Nanobody mutations at the surface of a bacterial ribonuclease

A loop proline, flanked by two phenylalanines, was the most distinctive residue of this site on the target, a ribonuclease from the Terrabacteria group. All structures and binding effects here were computed, not measured.

Target sequence: MPNRTHLQPAYRGRPGEGANSTLPDASVASSAQSSTTDLRAPSGMPVVLAQDLPPEAQETIDLIHQGGPFPFSKDGSTFQNREGLLPAESMGYYAEYTVITPGSSDRGARRIVAGAKGELYYTADHYASFSWVEE

Starting nanobody (VHH): EVQLVESGGGLVQAGGSLRLSCAASGFTDNYKVEYWYRQAPGKQRVVVASISPSGNTWYSNSVKGRFTISRDNAKNTVYLQMNSLKPEDTAVYYCAREVDDPPSDALHWGQGTQVTVSS

Here is the predicted structure of the unmutated complex.
Amino acid sequence: MPNRTHLQPAYRGRPGEGANSTLPDASVASSAQSSTTDLRAPSGMPVVLAQDLPPEAQETIDLIHQGGPFPFSKDGSTFQNREGLLPAESMGYYAEYTVITPGSSDRGARRIVAGAKGELYYTADHYASFSWVEE
Amino acid sequence: EVQLVESGGGLVQAGGSLRLSCAASGFTDNYKVEYWYRQAPGKQRVVVASISPSGNTWYSNSVKGRFTISRDNAKNTVYLQMNSLKPEDTAVYYCAREVDDPPSDALHWGQGTQVTVSS
């Protein structure tokens, strides 16, 4: 069982933290390996191999599998999918994680979004587009 | 207004140790993550360590096992203990702190302290 960062269920944090409900468990827990092998990229979404992502994205994926610790306070916060670019799911299904961007003076625009069933999506443009990450 | 002042930089031989300090003032909330970043010559600035208000720490792979971030809340000071220093650790080191009232991901920055590791 990788280490989990326990996200705040149903509580809003202090100003500056992500708003929200309990994050789904993005770490593998039970027979999650067989659950992840049933996952498919959304129709029409670009696919990228995890090994072809920037090294910083690969590090984030490793931290997600380990359950943290994460560098930024908003890592693991609920991603609400308001623009509907990912498949529609219940509140709290998606969690967002920073992909460190060297040279950025803030968190930057790169993220991994993880779905509760083990899906991984990569964005380099602050959620304006996504690629499905194939591990 | 938040001010962050780094100190403790200098010249050190490879294999040596150095302790950086970051004194913070002007903040109204102790529940913020604090960071160390570095910028090596010809490279982009990158985060190398963080510490949460509860004391949870994260380290980049390049420094894990050699650097330790810590905080003294009574002095409002964050430290970076750097051991087993390598020439590749030569950089300007910056401390940073989450802003109190986001709109977002903004950080307050110190002005930096130079660390030079010679062989």
């Amino acid at each position: 069982m990788p280490n989990r960062t326990h996200l705040q269920p149903a509580y809003r944090g202090r100003p500056g933290e992500g708003a929200n409900s309990t994050l789904p468990d993005a770490s593998v827990a039970s027979s999650a390996q067989s659950s992840t092998t049933d996952l498919r990229a959304p129709s029409g979404m670009p696919v990228v191999l995890a090994q072809d992502l920037p090294p910083e994205a690969q590090e984030t994926i490793d931290l997600i599998h380990q359950g943290g610790p994460f560098p930024f306070s908003k890592d693991g916060s609920t991603f609400q999918n308001r623009e509907g670019l990912l498949p529609a799911e219940s509140m709290g299904y998606y969690a967002e994680y920073t992909v460190i961007t060297p040279g950025s003076s803030d968190r930057g625009a790169r993220r991994i979004v993880a779905g509760a069933k083990g899906e991984l999506y990569y964005t380099a443009d602050h959620y304006a587009s996504f690629s499905w990450v194939e591990e | 207004e938040v001010q962050l002042v780094e100190s403790g930089g200098g010249l050190v031989q490879a294999g040596g140790s150095l302790r950086l300090s970051c004194a913070a003032s002007g903040f109204t909330d102790n529940y913020k993550v604090e960071y160390w970043y570095r910028q090596a010559p010809g490279k982009q600035r990158v985060v190398v360590a963080s510490i949460s208000p509860s004391g949870n720490t994260w380290y980049s792979n390049s420094v894990k096992g050699r650097f330790t971030i810590s905080r003294d809340n009574a002095k409002n000071t964050v430290y970076l203990q750097m051991n087993s220093l390598k020439p590749e650790d030569t950089a300007v080191y910056y401390c940073a702190r989450e802003v109190d009232d986001p709109p977002s991901d903004a950080l307050h920055w110190g002005q930096g302290t130079q660390v030079t590791v010679s062989s």

Numbering runs sequentially along each chain, with no antibody scheme. Every mutation was in the binder and was made on the working design, meaning the best one so far.

1. The first trial changed W to I at position 58 in CDR2, where the tryptophan lay against target F70, P71 and I100. Once this mutation was introduced, the nanobody became a far weaker binder in the prediction. No reliable pose emerged. Isoleucine is hydrophobic too, but was probably too small to span that patch.

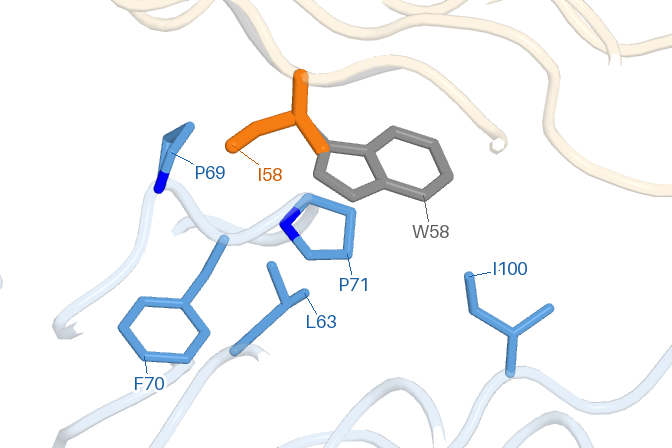
W to I at position 58, laid onto the earlier pose near target F70, P71 and I100, with the old side chain gray, the new one orange and target residues blue. Only one of the repeated predictions is pictured each time, with dashes for its possible hydrogen bonds; some don't hold up in repeat predictions, and the text doesn't count them.

2. This trial paired W to V at position 58 with D to E at position 105. Binder W58 covered the hydrophobic patch, while D105 in CDR3 formed salt bridges with target K74, R107 and R111. When both entered the working design, predicted binding declined sharply. The binder could not be placed with confidence. Losing the tryptophan may have been enough, so the effect of the longer acid remained unknown.

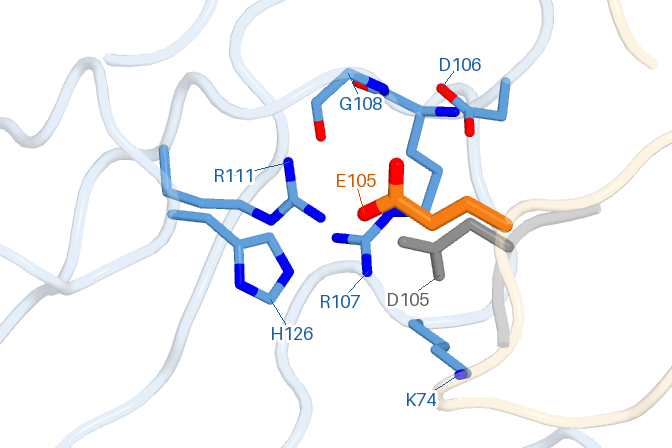
D to E at position 105, laid onto the earlier pose near target K74, R107 and R111.

3. Next came K to Y at position 32 in CDR1 and S to W at position 50 in CDR2. The lysine had no steady contact, whereas the serine touched target P71 and hydrogen-bonded to its backbone. For modelled binding, the pair was very harmful. There was no dependable pose to inspect. A tryptophan plausibly crowded the serine's small space, though neither mutation was tested alone.

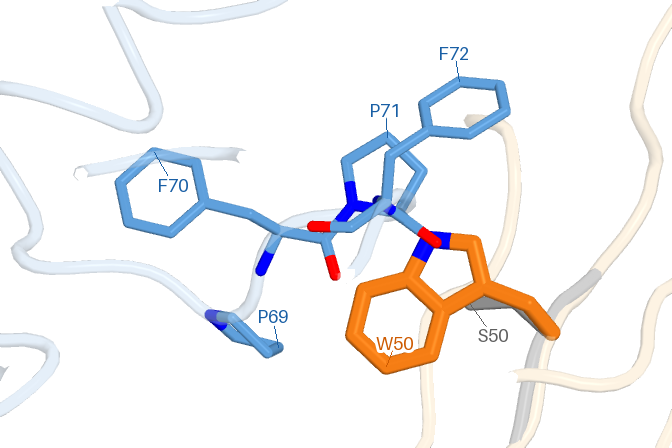
S to W at position 50, laid onto the earlier pose near target F70, P71 and F72.

4. The mutation D to Y at position 105 replaced the acid that bridged to target K74, R107 and R111. The variant's predicted grip loosened. The tyrosine still rested against target R107, but the salt bridges were gone and the pose shifted. A bulky ring seemed a poor substitute for a compact polar group among these charged side chains.

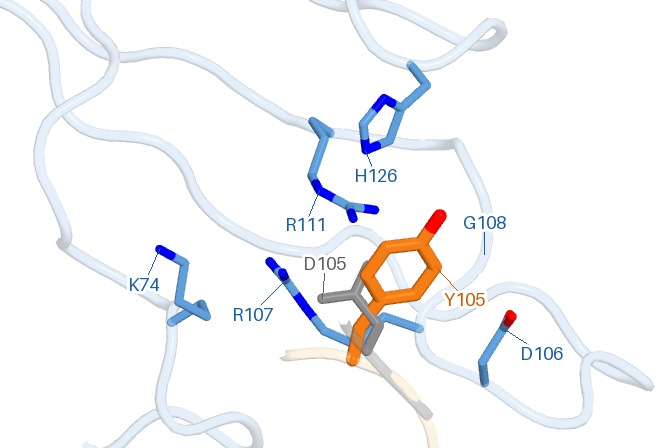
D to Y at position 105, with target K74, D106, R107 and R111.

5. In CDR1, V to W at position 33 replaced a side chain that touched only target S73. It was worth a look, because it greatly improved predicted binding. The tryptophan kept that contact and also reached target P71 and F72, so its broad ring probably buried nonpolar surface beyond the valine's reach. This variant became the working design.

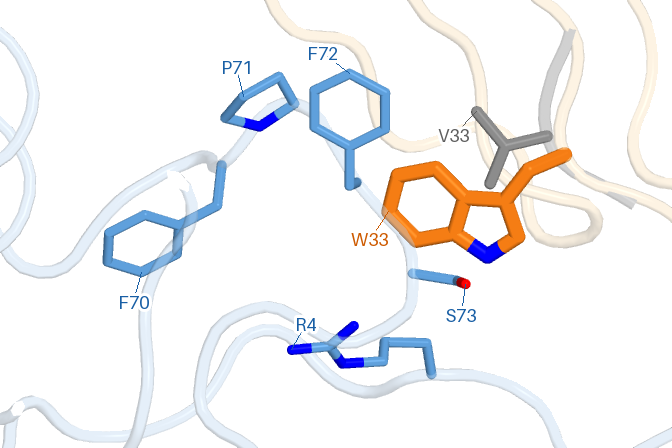
V to W at position 33, with target P71, F72 and S73.

6. In CDR3, E to A at position 98 shortened a side chain that hydrogen-bonded to target S73. With alanine there, the nanobody became a much weaker binder in the model. The new residue made no lasting contact, and the binder adopted a different pose. The glutamate's hydrogen bond may have helped set the binder's orientation.

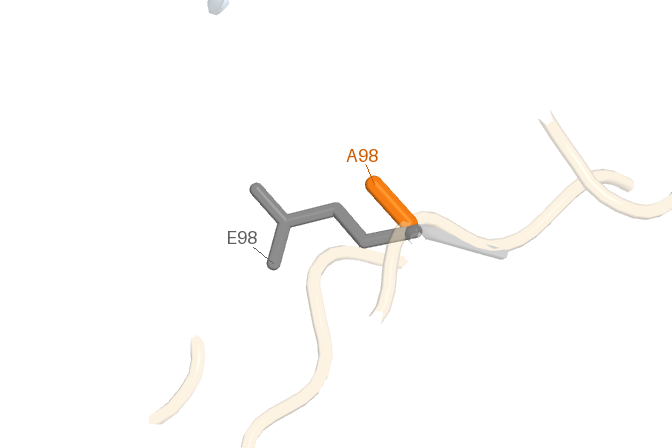
E to A at position 98, with the old binder laid onto the new pose and no target residue close enough to draw.

7. This trial combined Y to N at position 31 in CDR1 with S to P at position 50. The tyrosine had no steady contact, and the serine hydrogen-bonded to the backbone of target P71. When these were added to the working design, computed binding fell steeply. The asparagine found no partner, and the proline touched target P71 without a hydrogen bond. Proline cannot donate one and may also have distorted the binder's strand, although the other mutation could have contributed.

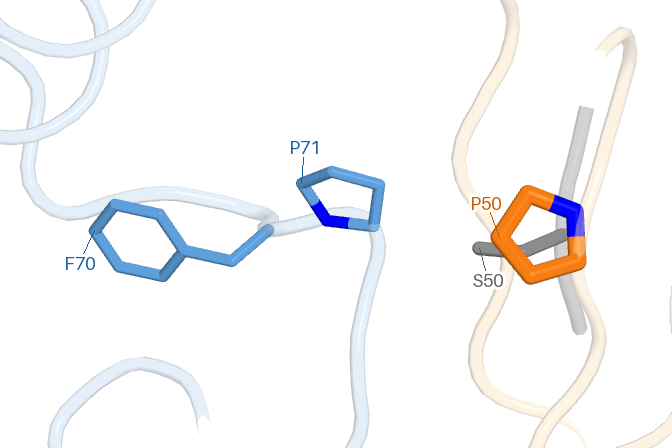
S to P at position 50, with target F70 and P71.

8. Here K to H at position 32 accompanied S to P at position 104 in CDR3. The lysine had no regular partner, but in the working design the serine hydrogen-bonded to target K74. For predicted binding, the combination was harmful. Neither new residue held a contact. The lost bond or a stiffer loop could explain the decline, but the two mutations were not separated.

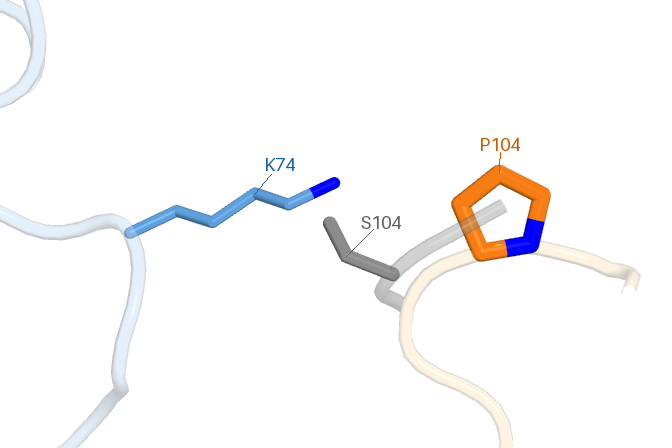
S to P at binder position 104, with target K74.

9. The mutations were Y to L at position 31, which lacked a steady contact, and E to P at position 98, which bonded to target S73. The variant's modelled grip loosened greatly. Neither replacement engaged the target. Binder Y35 gained a hydrogen bond to the backbone of target S73, while binder W33 lost contact with target P71. Given trial 6, removing the glutamate was a likely contributor.

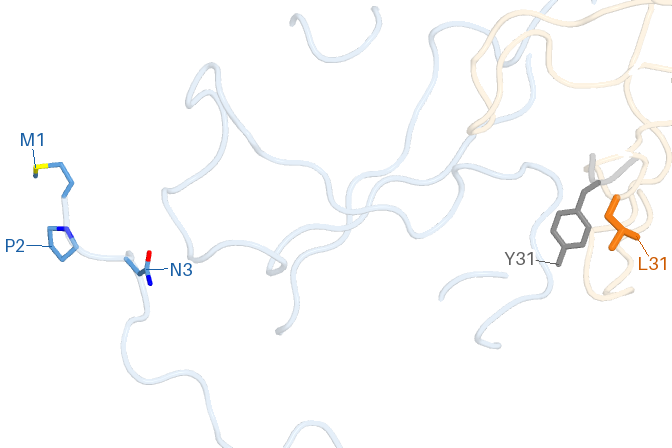
Y to L at position 31, with target M1, P2 and N3.

10. This trial made E to M at position 34 in CDR1 and P to D at position 103 in CDR3, neither of which had a steady contact. The pair merited a look, because it improved predicted binding. The methionine made no stable contact and the aspartate only grazed target K74, but the backbones of binder P102 and S104 gained hydrogen bonds to that lysine. Replacing proline may have let the loop settle around it, though neither mutation could be credited alone. Both were carried forward with binder W33.

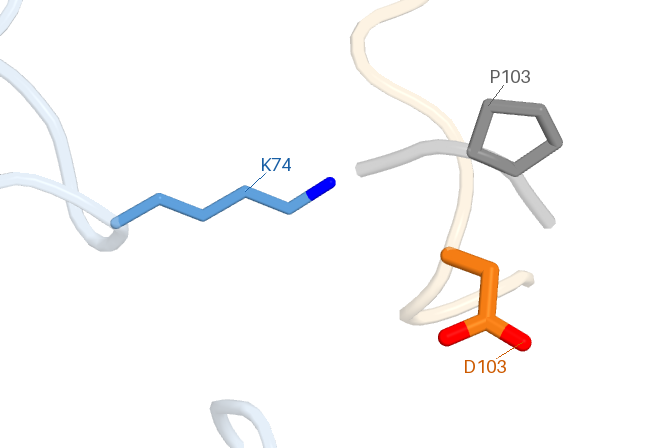
P to D at position 103 near target K74, with the old binder laid onto the new pose.

11. The mutation D to Q at position 105 removed the charge paired with target K74, R107 and R111. Once it was introduced, the nanobody was predicted to bind neither more tightly nor more weakly. The glutamine hydrogen-bonded to target D106, R111 and the backbone of G108, and lay against target D106 and R107. Binder S104 lost its backbone bond to target K74. The new hydrogen bonds apparently offset the losses, which tyrosine had not managed. The working design kept its aspartate.

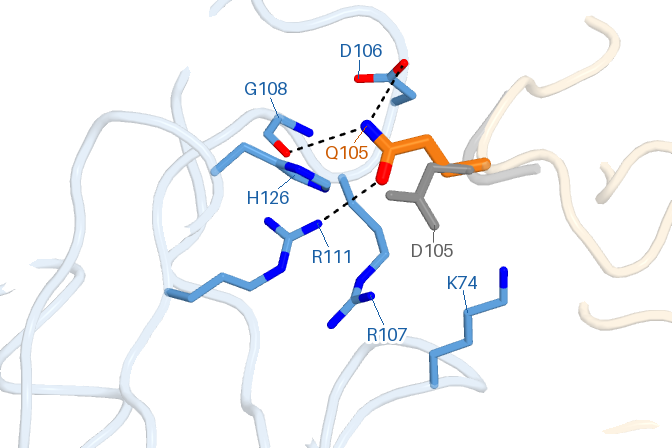
D to Q at position 105, with target D106, R107, G108 and R111.

12. This trial joined S to W at position 50 with W to I at position 58. The serine had bonded to the backbone of target P71, and the tryptophan had covered target F70, P71 and I100. When both went into the working design, expected binding declined drastically. No trustworthy pose was found. Evidently a tryptophan at this other CDR2 position did not make up for the one removed.

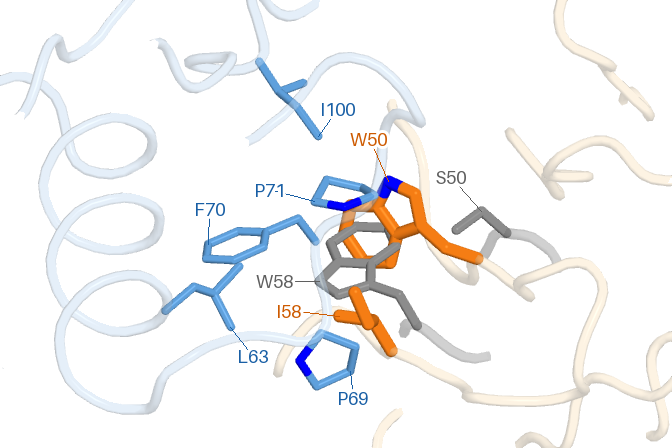
W to I at position 58 and S to W at position 50, with target F70, P71 and I100.

13. In CDR2, T to V at position 57 altered a residue that only brushed target P69. For computed binding, it was inconsequential. The valine brushed the same proline, and binder S104 lost its backbone bond to target K74. Swapping a hydroxyl for a methyl probably mattered little at the rim of the interface. The threonine was retained.

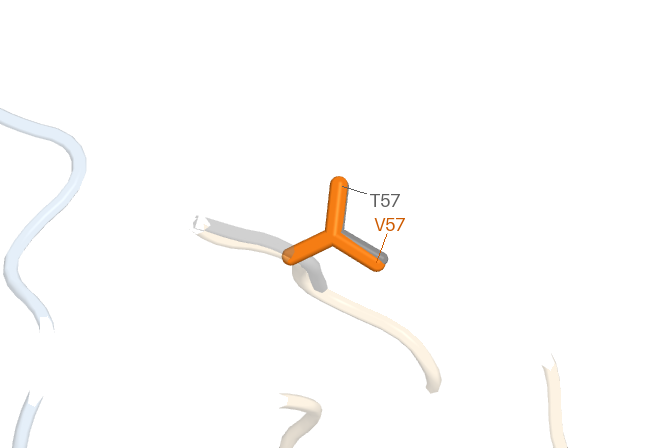
T to V at position 57, with no target residue close enough to draw.

14. Here W to I at position 58 came with E to S at position 98, replacing both the ring on the target's hydrophobic patch and the partner of target S73. The variant's predicted grip loosened severely. The model gave no reliable placement. This agreed with trials 1 and 6, but the isoleucine had been very damaging alone, so the serine's share was unknown.

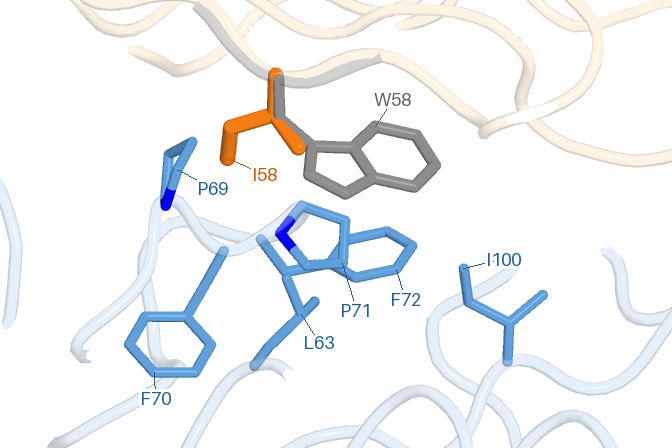
W to I at position 58, laid onto the earlier pose near target F70, P71, F72 and I100.

15. This trial combined Y to P at position 35 in CDR1 with W to Y at position 58. The original tyrosine lay against target F72, and the tryptophan against target F70, P71 and I100. The pair was worth a look, because it strongly impaired predicted binding. The proline scarcely reached target F72. The new tyrosine hydrogen-bonded to target E59 and touched L63, F70 and P71, but not I100. The pose shifted, and although binder S50 and E98 gained contacts, binder V47 lost target F72 and binder D105 lost its bridge to target K74. Backbone strain from proline, the smaller ring, or both may have been responsible.

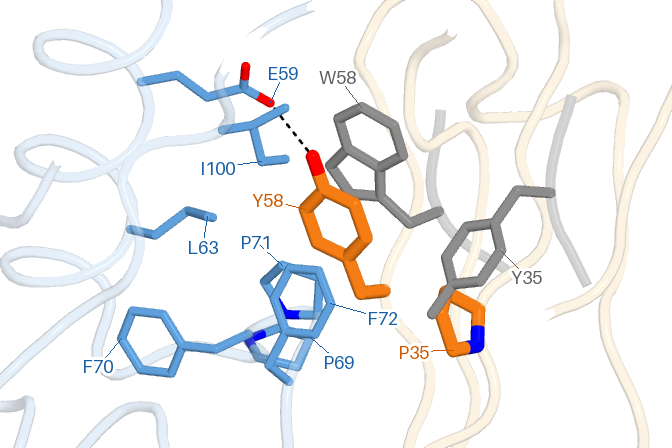
W to Y at position 58 and Y to P at position 35, with target E59, L63, F70, P71, F72 and I100.

The best design overall came from trial 10 and was predicted to bind far better than the start, with a confidently modelled interface. It carried V to W at position 33, E to M at position 34 and P to D at position 103.

Final sequence: EVQLVESGGGLVQAGGSLRLSCAASGFTDNYKWMYWYRQAPGKQRVVVASISPSGNTWYSNSVKGRFTISRDNAKNTVYLQMNSLKPEDTAVYYCAREVDDPDSDALHWGQGTQVTVSS

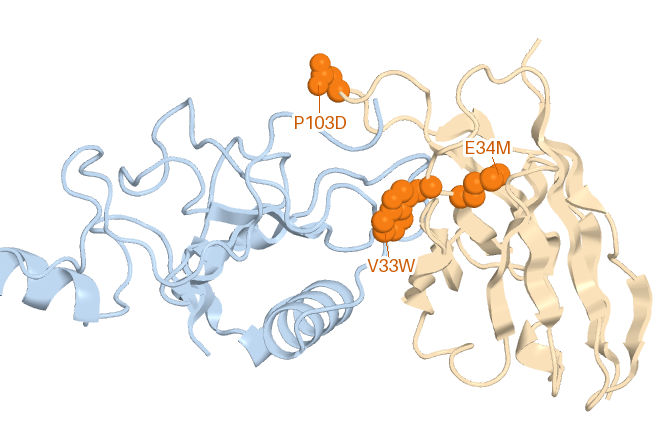
The whole final complex, with the target pale blue, the binder pale orange and side chains that differ from the start as orange spheres.

For this target, the predictions favored large aromatic side chains around its F70, P71, F72 and I100: tryptophans at binder positions 33 and 58, supported by Y35 and V47. Beside these they favored specific polar partners, with a small serine at binder position 50 for the backbone of target P71 and a glutamate at position 98 for target S73. Binder framework residues Q44, R45, V46 and W109 met the target loop from P102 to S105, but were never varied.

At the target's basic patch of K74, R107 and R111, the predictions favored a hydrogen-bonding side chain at binder position 105, where aspartate and glutamine did about equally well. They also favored binder M34 and D103 as a pair, with the CDR3 backbone bonded to target K74. They argued against a smaller aliphatic residue at binder position 58, truncation at 98 and tyrosine at 105. Tryptophan at 50 and proline at 35, 50, 98 or 104 also looked best avoided, though each was tried only alongside another mutation.